The target is a DUF4258 domain-containing protein from Bacillaceae: MFDKKQLKDFMKERFSLTVDTRMIGEETVLLYHEELDESLISKDMLQQLPNPVLFQTYIYNKQSEWIIGVALESETNNPLFLICLKDGERVYSRNLK

The starting design is a 91-residue minibinder: SLEFKILNNEDVREEFENNEDFVKIVERAIKEYGKDYYVDPVILPDGKPGVELQPKNKRNSLMKGIDAEDLKDEEAVEEFFAFIKRKLAAR

Co-folded model of the target and the binder:
């Protein structure tokens, strides 16, 4: 399971950003494909994701707005896909299957 | 008692379905949002109890969990609802 400690390590390693875990917001969202932003998730990747998609999301606002989303398989909670947004722009994504 | 949408960890349902503090949180969420949202209790993937809010005119939903130790903490409960309010206002 991807948690706030792993998020902190990931942000440091990938973006050289030290985050305060107390400032990380968490939410879980269930999104249907017709409501996903095609500019952020390609059609090819979308076809590999279930419909609907369960996202565990982390929000961190310091100097920039960071949103990190982890798509989960709804019955197993296995991670399928990670996407990172900085100020609304995708700066990283990775297939986790 | 509450009927849960279980996303993970079915054993946790029994812990919270009759928890008076959690029942009050769900009832409050229904009172505040039930006109425009379907509101249901859930057990989130990390095992936390929480609520799911689905706009009645959409299929997408938002889920927010609260730590079990925070159920009696008035300030933590207010922040839980403040978070939900901010997220719904941004959409």

The site centres on a target strand running from Gly25 to Leu31, followed by loop residue Tyr32 and the acidic helix residues Glu34 and Glu35. Leu54, Ile59 and Leu72 add hydrophobic surface, and Asn77 a polar loop position. Every structure and outcome here is computed, and none has been checked by experiment. Each round makes substitutions in the working design, the best variant so far.

## Round 1

Does Leu44→Asn, in the binder's first strand, retain, exceed or fall short of the starting design's predicted binding?

Result: It falls short. Neither version docks convincingly, so contacts cannot tell us why.

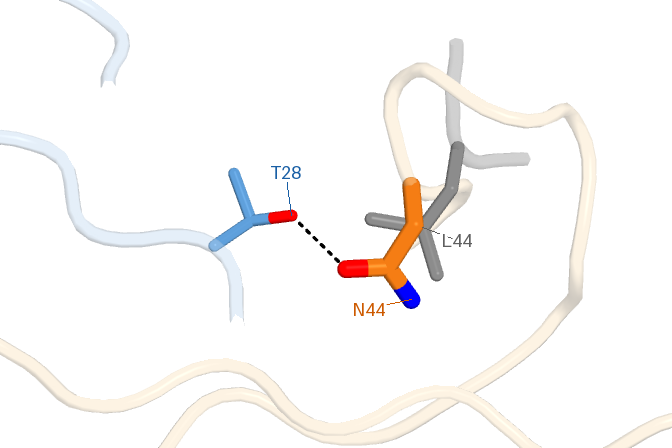
Leu44→Asn beside target Thr28, with the old side chain gray, the new one orange and the target blue. Each close-up shows one of several predicted models, with close polar atoms joined by dashes; the text counts only contacts that most of the models share.

## Round 2

Should we prioritize Ser61→Tyr, in the binder's third strand?

Result: No, predicted binding falls. The side chain is much bulkier, but without a reliable pose the cause stays open.

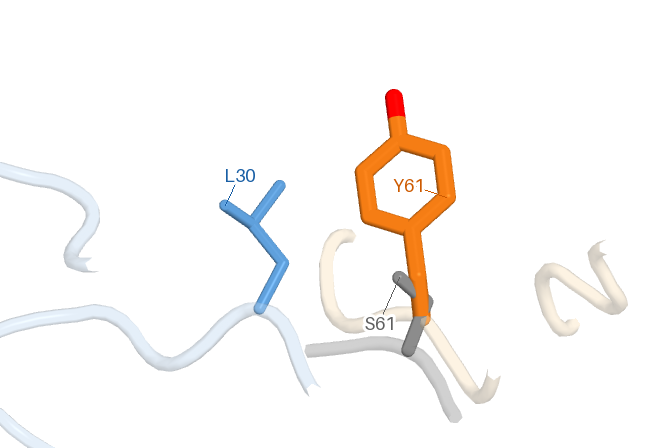
Ser61→Tyr beside target Leu30.

## Round 3

If Glu52→Ile, in the binder's second strand, is the only difference, does binding stay the same?

Result: No, it is predicted to decrease. A charge gives way to a hydrophobic group, with placement still too uncertain to interpret.

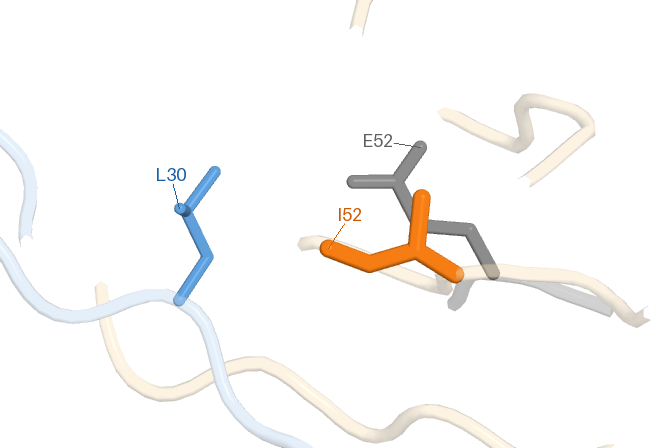
Glu52→Ile with target Leu30.

## Round 4

Does the loop variant Arg59→Tyr bind less well?

Result: Yes, the prediction is worse. Again there are no dependable contacts to read, and we keep the starting design.

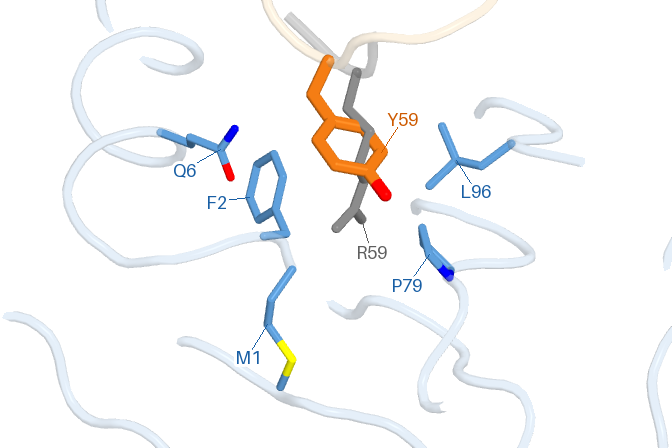
Arg59→Tyr with target Met1, Phe2, Gln6, Pro79 and Leu96, the old binder overlaid on the new pose.

## Round 5

Does Asn60→Ser + Phe83→Tyr reduce binding?

Result: No, predicted binding increases greatly, and this becomes the working design. The binder now has a defined pose. Its loop residue Ser60 hydrogen-bonds to target Glu35 and the backbone of Leu30 and Tyr32, while resting against Leu31. Tyr83, in its third helix, lies against target Glu27 and hydrogen-bonds to it. Both new hydroxyls plausibly suit these polar partners, but we cannot divide the credit.

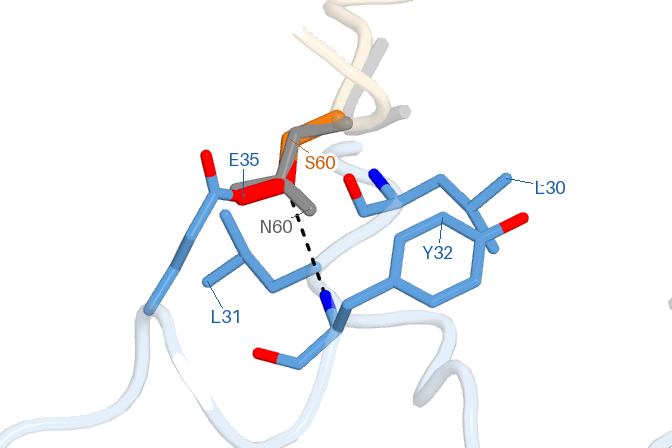
Asn60→Ser among target Leu30, Leu31, Tyr32 and Glu35.

## Round 6

Does Lys87→Arg, in the binder's third helix, match, exceed or fall short of the working design?

Result: It exceeds it in predicted binding and is carried forward. Arginine keeps lysine's packing and salt bridge with target Glu27 and also reaches Ile59, while binder Tyr83 gains contact with target Gly25. The longer side chain probably helps by serving an acidic and a hydrophobic neighbour at once.

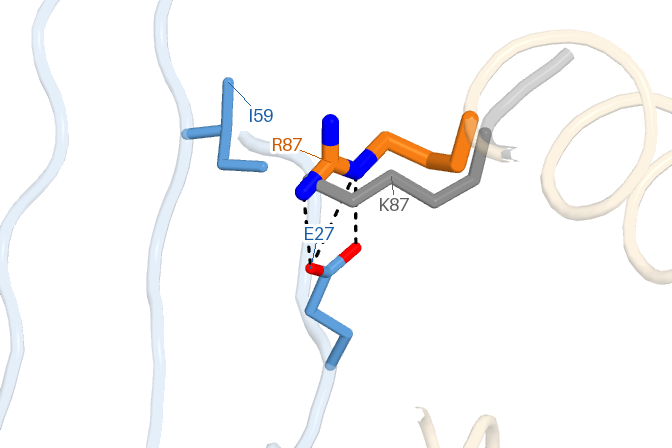
Lys87→Arg with target Glu27 and Ile59.

## Round 7

Is Arg87→Trp worth prioritizing?

Result: No, computed binding falls sharply. Tryptophan touches and hydrogen-bonds to target Glu27, but the salt bridge and Ile59 contact disappear, and binder Met63 leaves target Leu54. A neutral ring seems a poor replacement for a flexible positive charge.

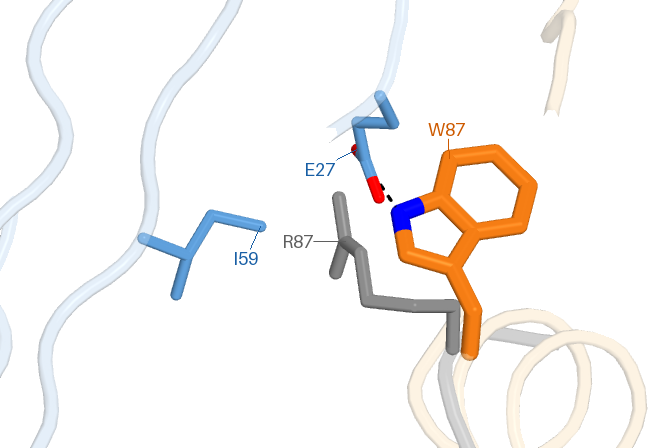
Arg87→Trp with target Glu27 and Ile59.

## Round 8

With Arg59→Tyr as the only change to the present working design, does binding remain the same?

Result: Yes, roughly, as modelled, so Arg59 stays. Both residues lean on target Tyr32. Tyrosine trades the salt bridge to target Glu34 for packing and a backbone hydrogen bond with Glu35, apparently an even exchange. The same substitution loses in round 4, so background matters.

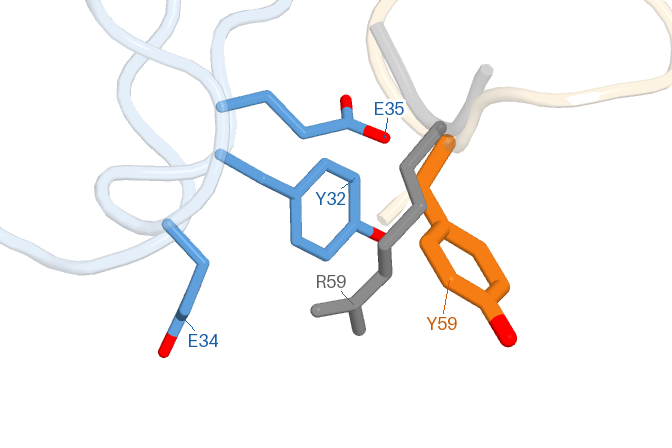
Arg59→Tyr with target Tyr32, Glu34 and Glu35.

## Round 9

Does the loop variant Leu7→Tyr bind less well than the working design?

Result: No, it is predicted to bind better, and we keep it. Leucine has no lasting contact, whereas Tyr7 meets target Leu54 and makes a backbone hydrogen bond with Asn77. Binder Met63 gives up Leu54, and binder Arg59 gains a backbone hydrogen bond with target Glu35. The larger ring probably helps by drawing another loop into the interface.

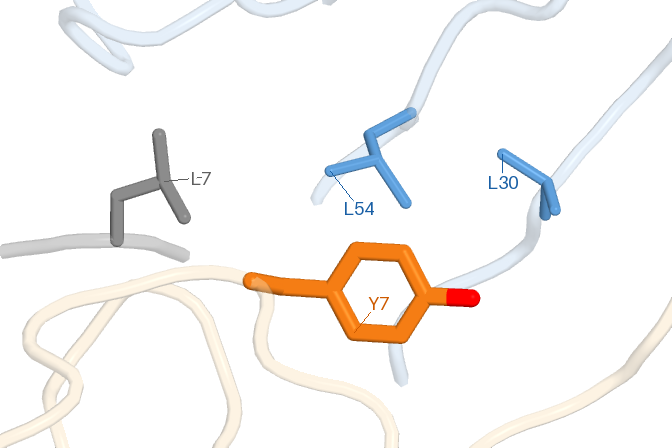
Leu7→Tyr with target Leu30 and Leu54, the old binder overlaid on the new pose.

## Round 10

Does Arg59→Met reduce binding?

Result: No, predicted binding roughly holds, and Arg59 stays. Methionine loses the salt bridge to target Glu34, keeps the Tyr32 contact and Glu35 backbone bond, and adds packing against Glu35. The charge again looks dispensable in this pose.

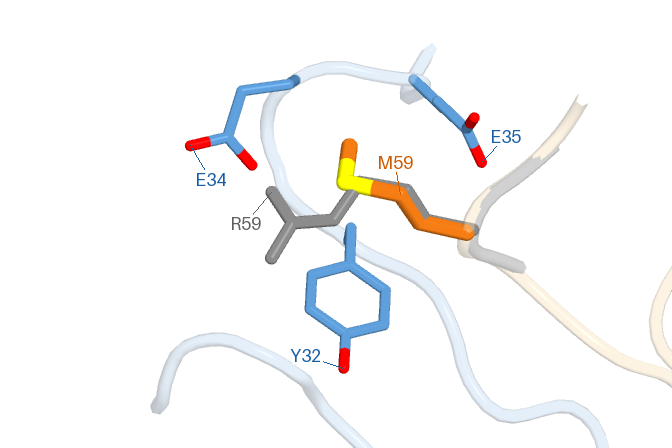
Arg59→Met with target Tyr32, Glu34 and Glu35.

## Round 11

Does Ile43→Val + Tyr83→Phe retain, exceed or fall short of the working design's binding?

Result: It approximately retains it in the prediction and is not adopted. Binder position 43, in the first strand, makes no persistent contact either way. Phe83 loses the hydrogen bond to target Glu27 but covers Gly25, Glu26 and Glu27, suggesting that the hydroxyl is optional here.

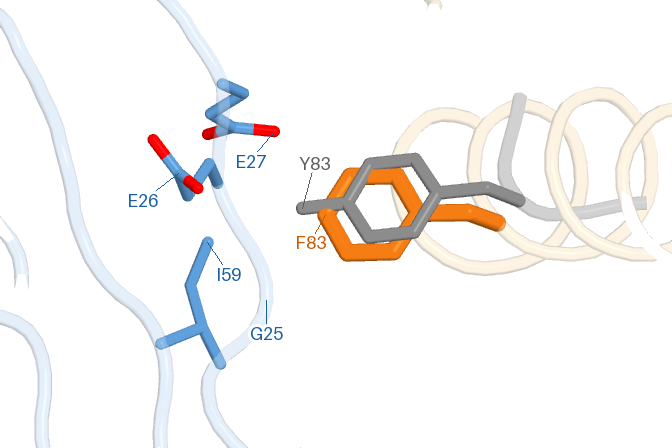
Tyr83→Phe with target Gly25, Glu26, Glu27 and Ile59.

## Round 12

Should Leu62→Asn + Tyr83→His be high on our list to make?

Result: No, expected binding drops steeply. In the binder's third strand, Asn62 replaces packing against target Glu27 with a hydrogen bond. His83 keeps target Gly25 but loses Glu27, and binder Tyr7 loses its bond to target Asn77. Reduced packing around Glu27 may be responsible, though neither substitution is tested alone.

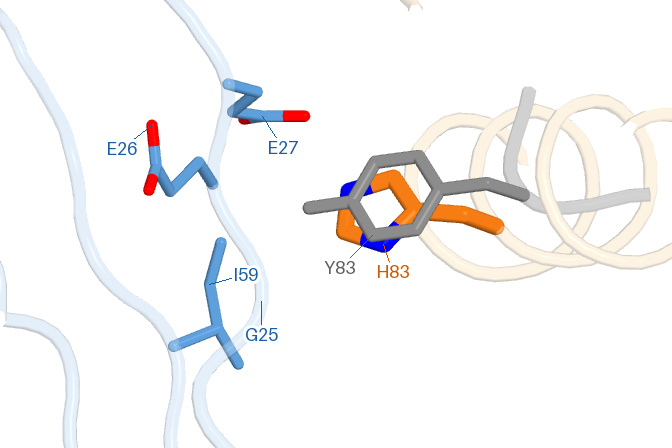
Tyr83→His with target Gly25, Glu26, Glu27 and Ile59.

## Round 13

If Ser61→Ile is the only difference, is binding unchanged?

Result: No, predicted binding decreases greatly. Both residues pair backbone to backbone with target Leu30, and isoleucine adds packing there. Binder Asn8 and Pro45 gain contacts with target Asn77, but Tyr7 and Arg59 lose their backbone bonds to the target, and Ser60 leaves target Leu31. The branched side chain may shift the surrounding interface.

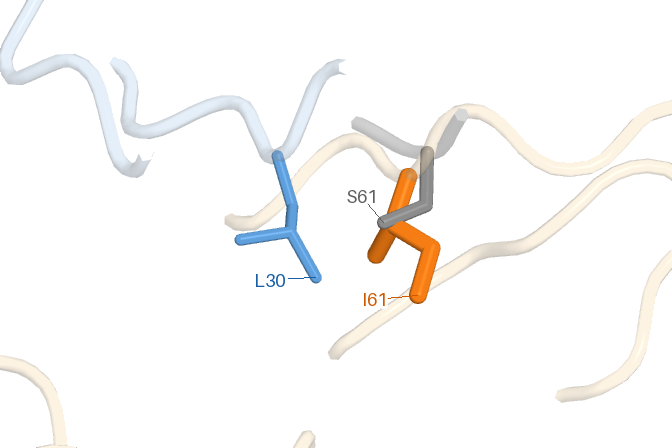
Ser61→Ile beside target Leu30.

## Round 14

Does the loop variant Asn8→Asp bind less well?

Result: Yes, its modelled binding is weaker. Asn8 only grazes target Asn77, and Asp8 has no stable contact. Neighbouring Tyr7 loses its backbone bond to Asn77, so the new charge may act indirectly by unsettling the binder's loop.

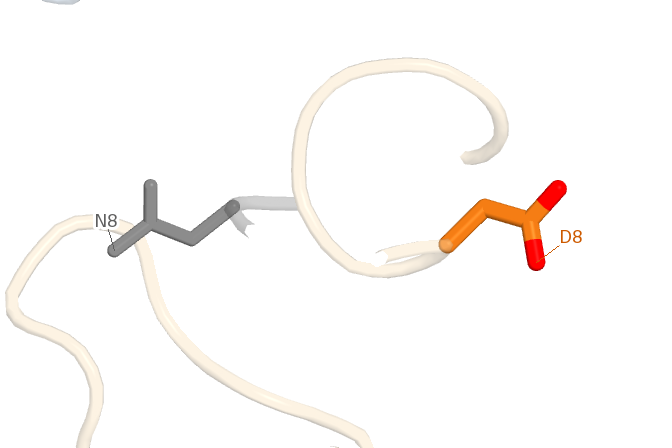
Asn8→Asp, the old binder overlaid on the new pose, with no target residue near enough to draw.

## Round 15

Does Arg59→Tyr + Tyr83→His weaken binding?

Result: No, computed binding is about level, and the working design stands. Tyr59 gives up the salt bridge to target Glu34. His83 touches target Gly25 and hydrogen-bonds to Glu27 without packing against it, while binder Lys64 gains packing with target Glu26. Histidine is tolerated here, which casts suspicion on Asn62, or the combination, in round 12.

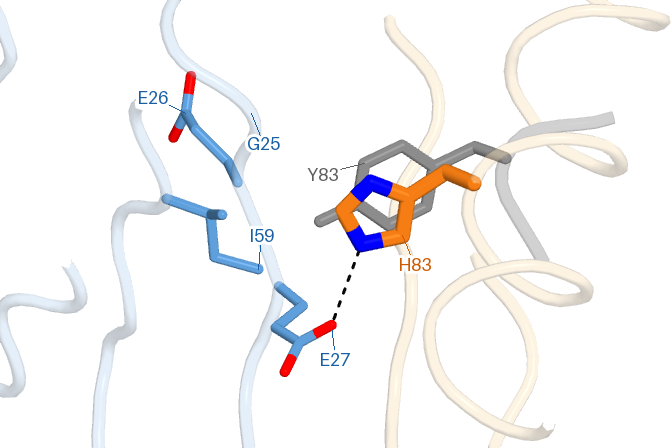
Tyr83→His near target Gly25, Glu26, Glu27 and Ile59.

## Round 16

Does Ser61→Ile + Leu62→Tyr match, exceed or fall short of the working design?

Result: It roughly matches it in predicted binding and is not carried forward. Ile61 again presses on target Leu30, and binder Arg59 and Ser60 lose the same contacts as in round 13. However, Tyr62 adds a hydrogen bond to its packing with target Glu27, binder Lys64 settles against Glu26 and Glu27, and Tyr7 keeps its bond to target Asn77. Tyr62 appears to offset isoleucine's cost, perhaps through these contacts.

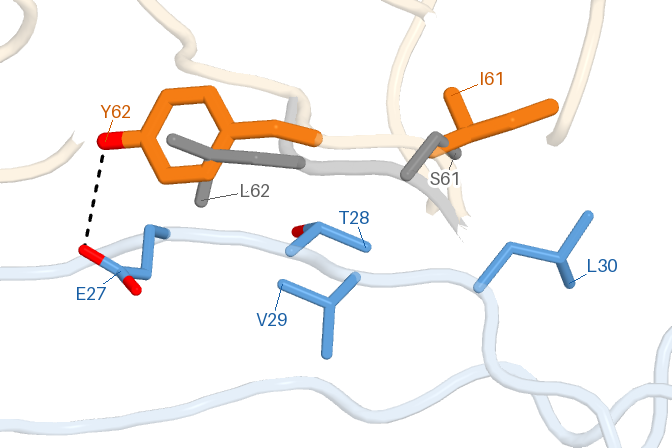
Ser61→Ile + Leu62→Tyr along target Glu27, Thr28, Val29 and Leu30.

## Round 17

Should we prioritize the loop substitution Lys58→Pro?

Result: No, predicted binding falls a long way. Lys58 only brushes target Glu35, yet with proline the binder has no reliable placement. That faint contact hardly explains the loss; proline's constrained backbone may distort the loop carrying binder Arg59 and Ser60.

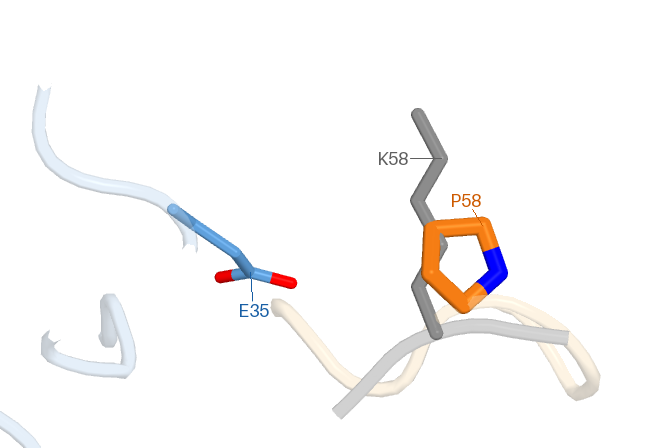
Lys58→Pro beside target Glu35.

## The design and its target

The best design comes from round 9 and carries Leu7→Tyr + Asn60→Ser + Phe83→Tyr + Lys87→Arg. It is predicted to bind far better than the start, with a confidently modelled interface.

Its sequence is: SLEFKIYNNEDVREEFENNEDFVKIVERAIKEYGKDYYVDPVILPDGKPGVELQPKNKRSSLMKGIDAEDLKDEEAVEEFFAYIKRRLAAR

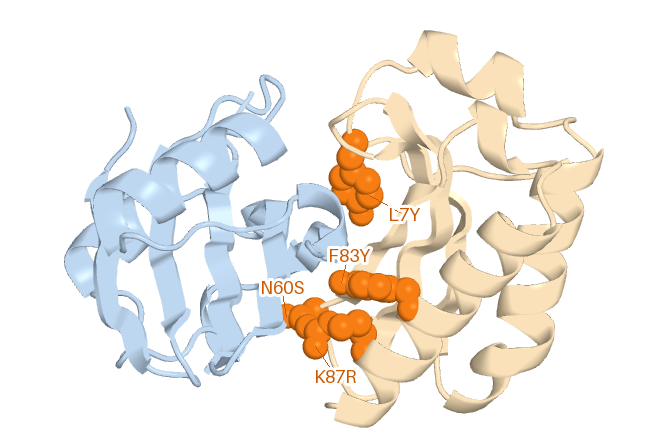
The whole complex, with the target pale blue, the binder pale orange and the substituted side chains as orange spheres.

What does this target want? The predictions favor a binder strand paired with its own. Binder Ser61 and Met63 bond backbone to backbone with target Leu30 and Thr28, and Lys64 bonds to the backbone of target Glu26. Alongside, binder Leu44 and Pro45 cover target Thr28, with Pro45 also reaching Leu72 and Asn77.

Around target Glu27, they favor arginine at binder position 87, an aromatic ring at 83 and a side chain that packs, such as leucine, at 62. Elsewhere they favor tyrosine at 7 against target Leu54 and a small residue at 61. Serine at 60 fits beside target Glu35, though its contribution is never isolated, and position 59 accepts arginine, tyrosine or methionine against target Tyr32 in this pose.

In the binder, the predictions argue against tryptophan at 87, proline at 58, aspartate at 8, asparagine at 62 together with histidine at 83, and bulk at 61 without a compensating neighbour.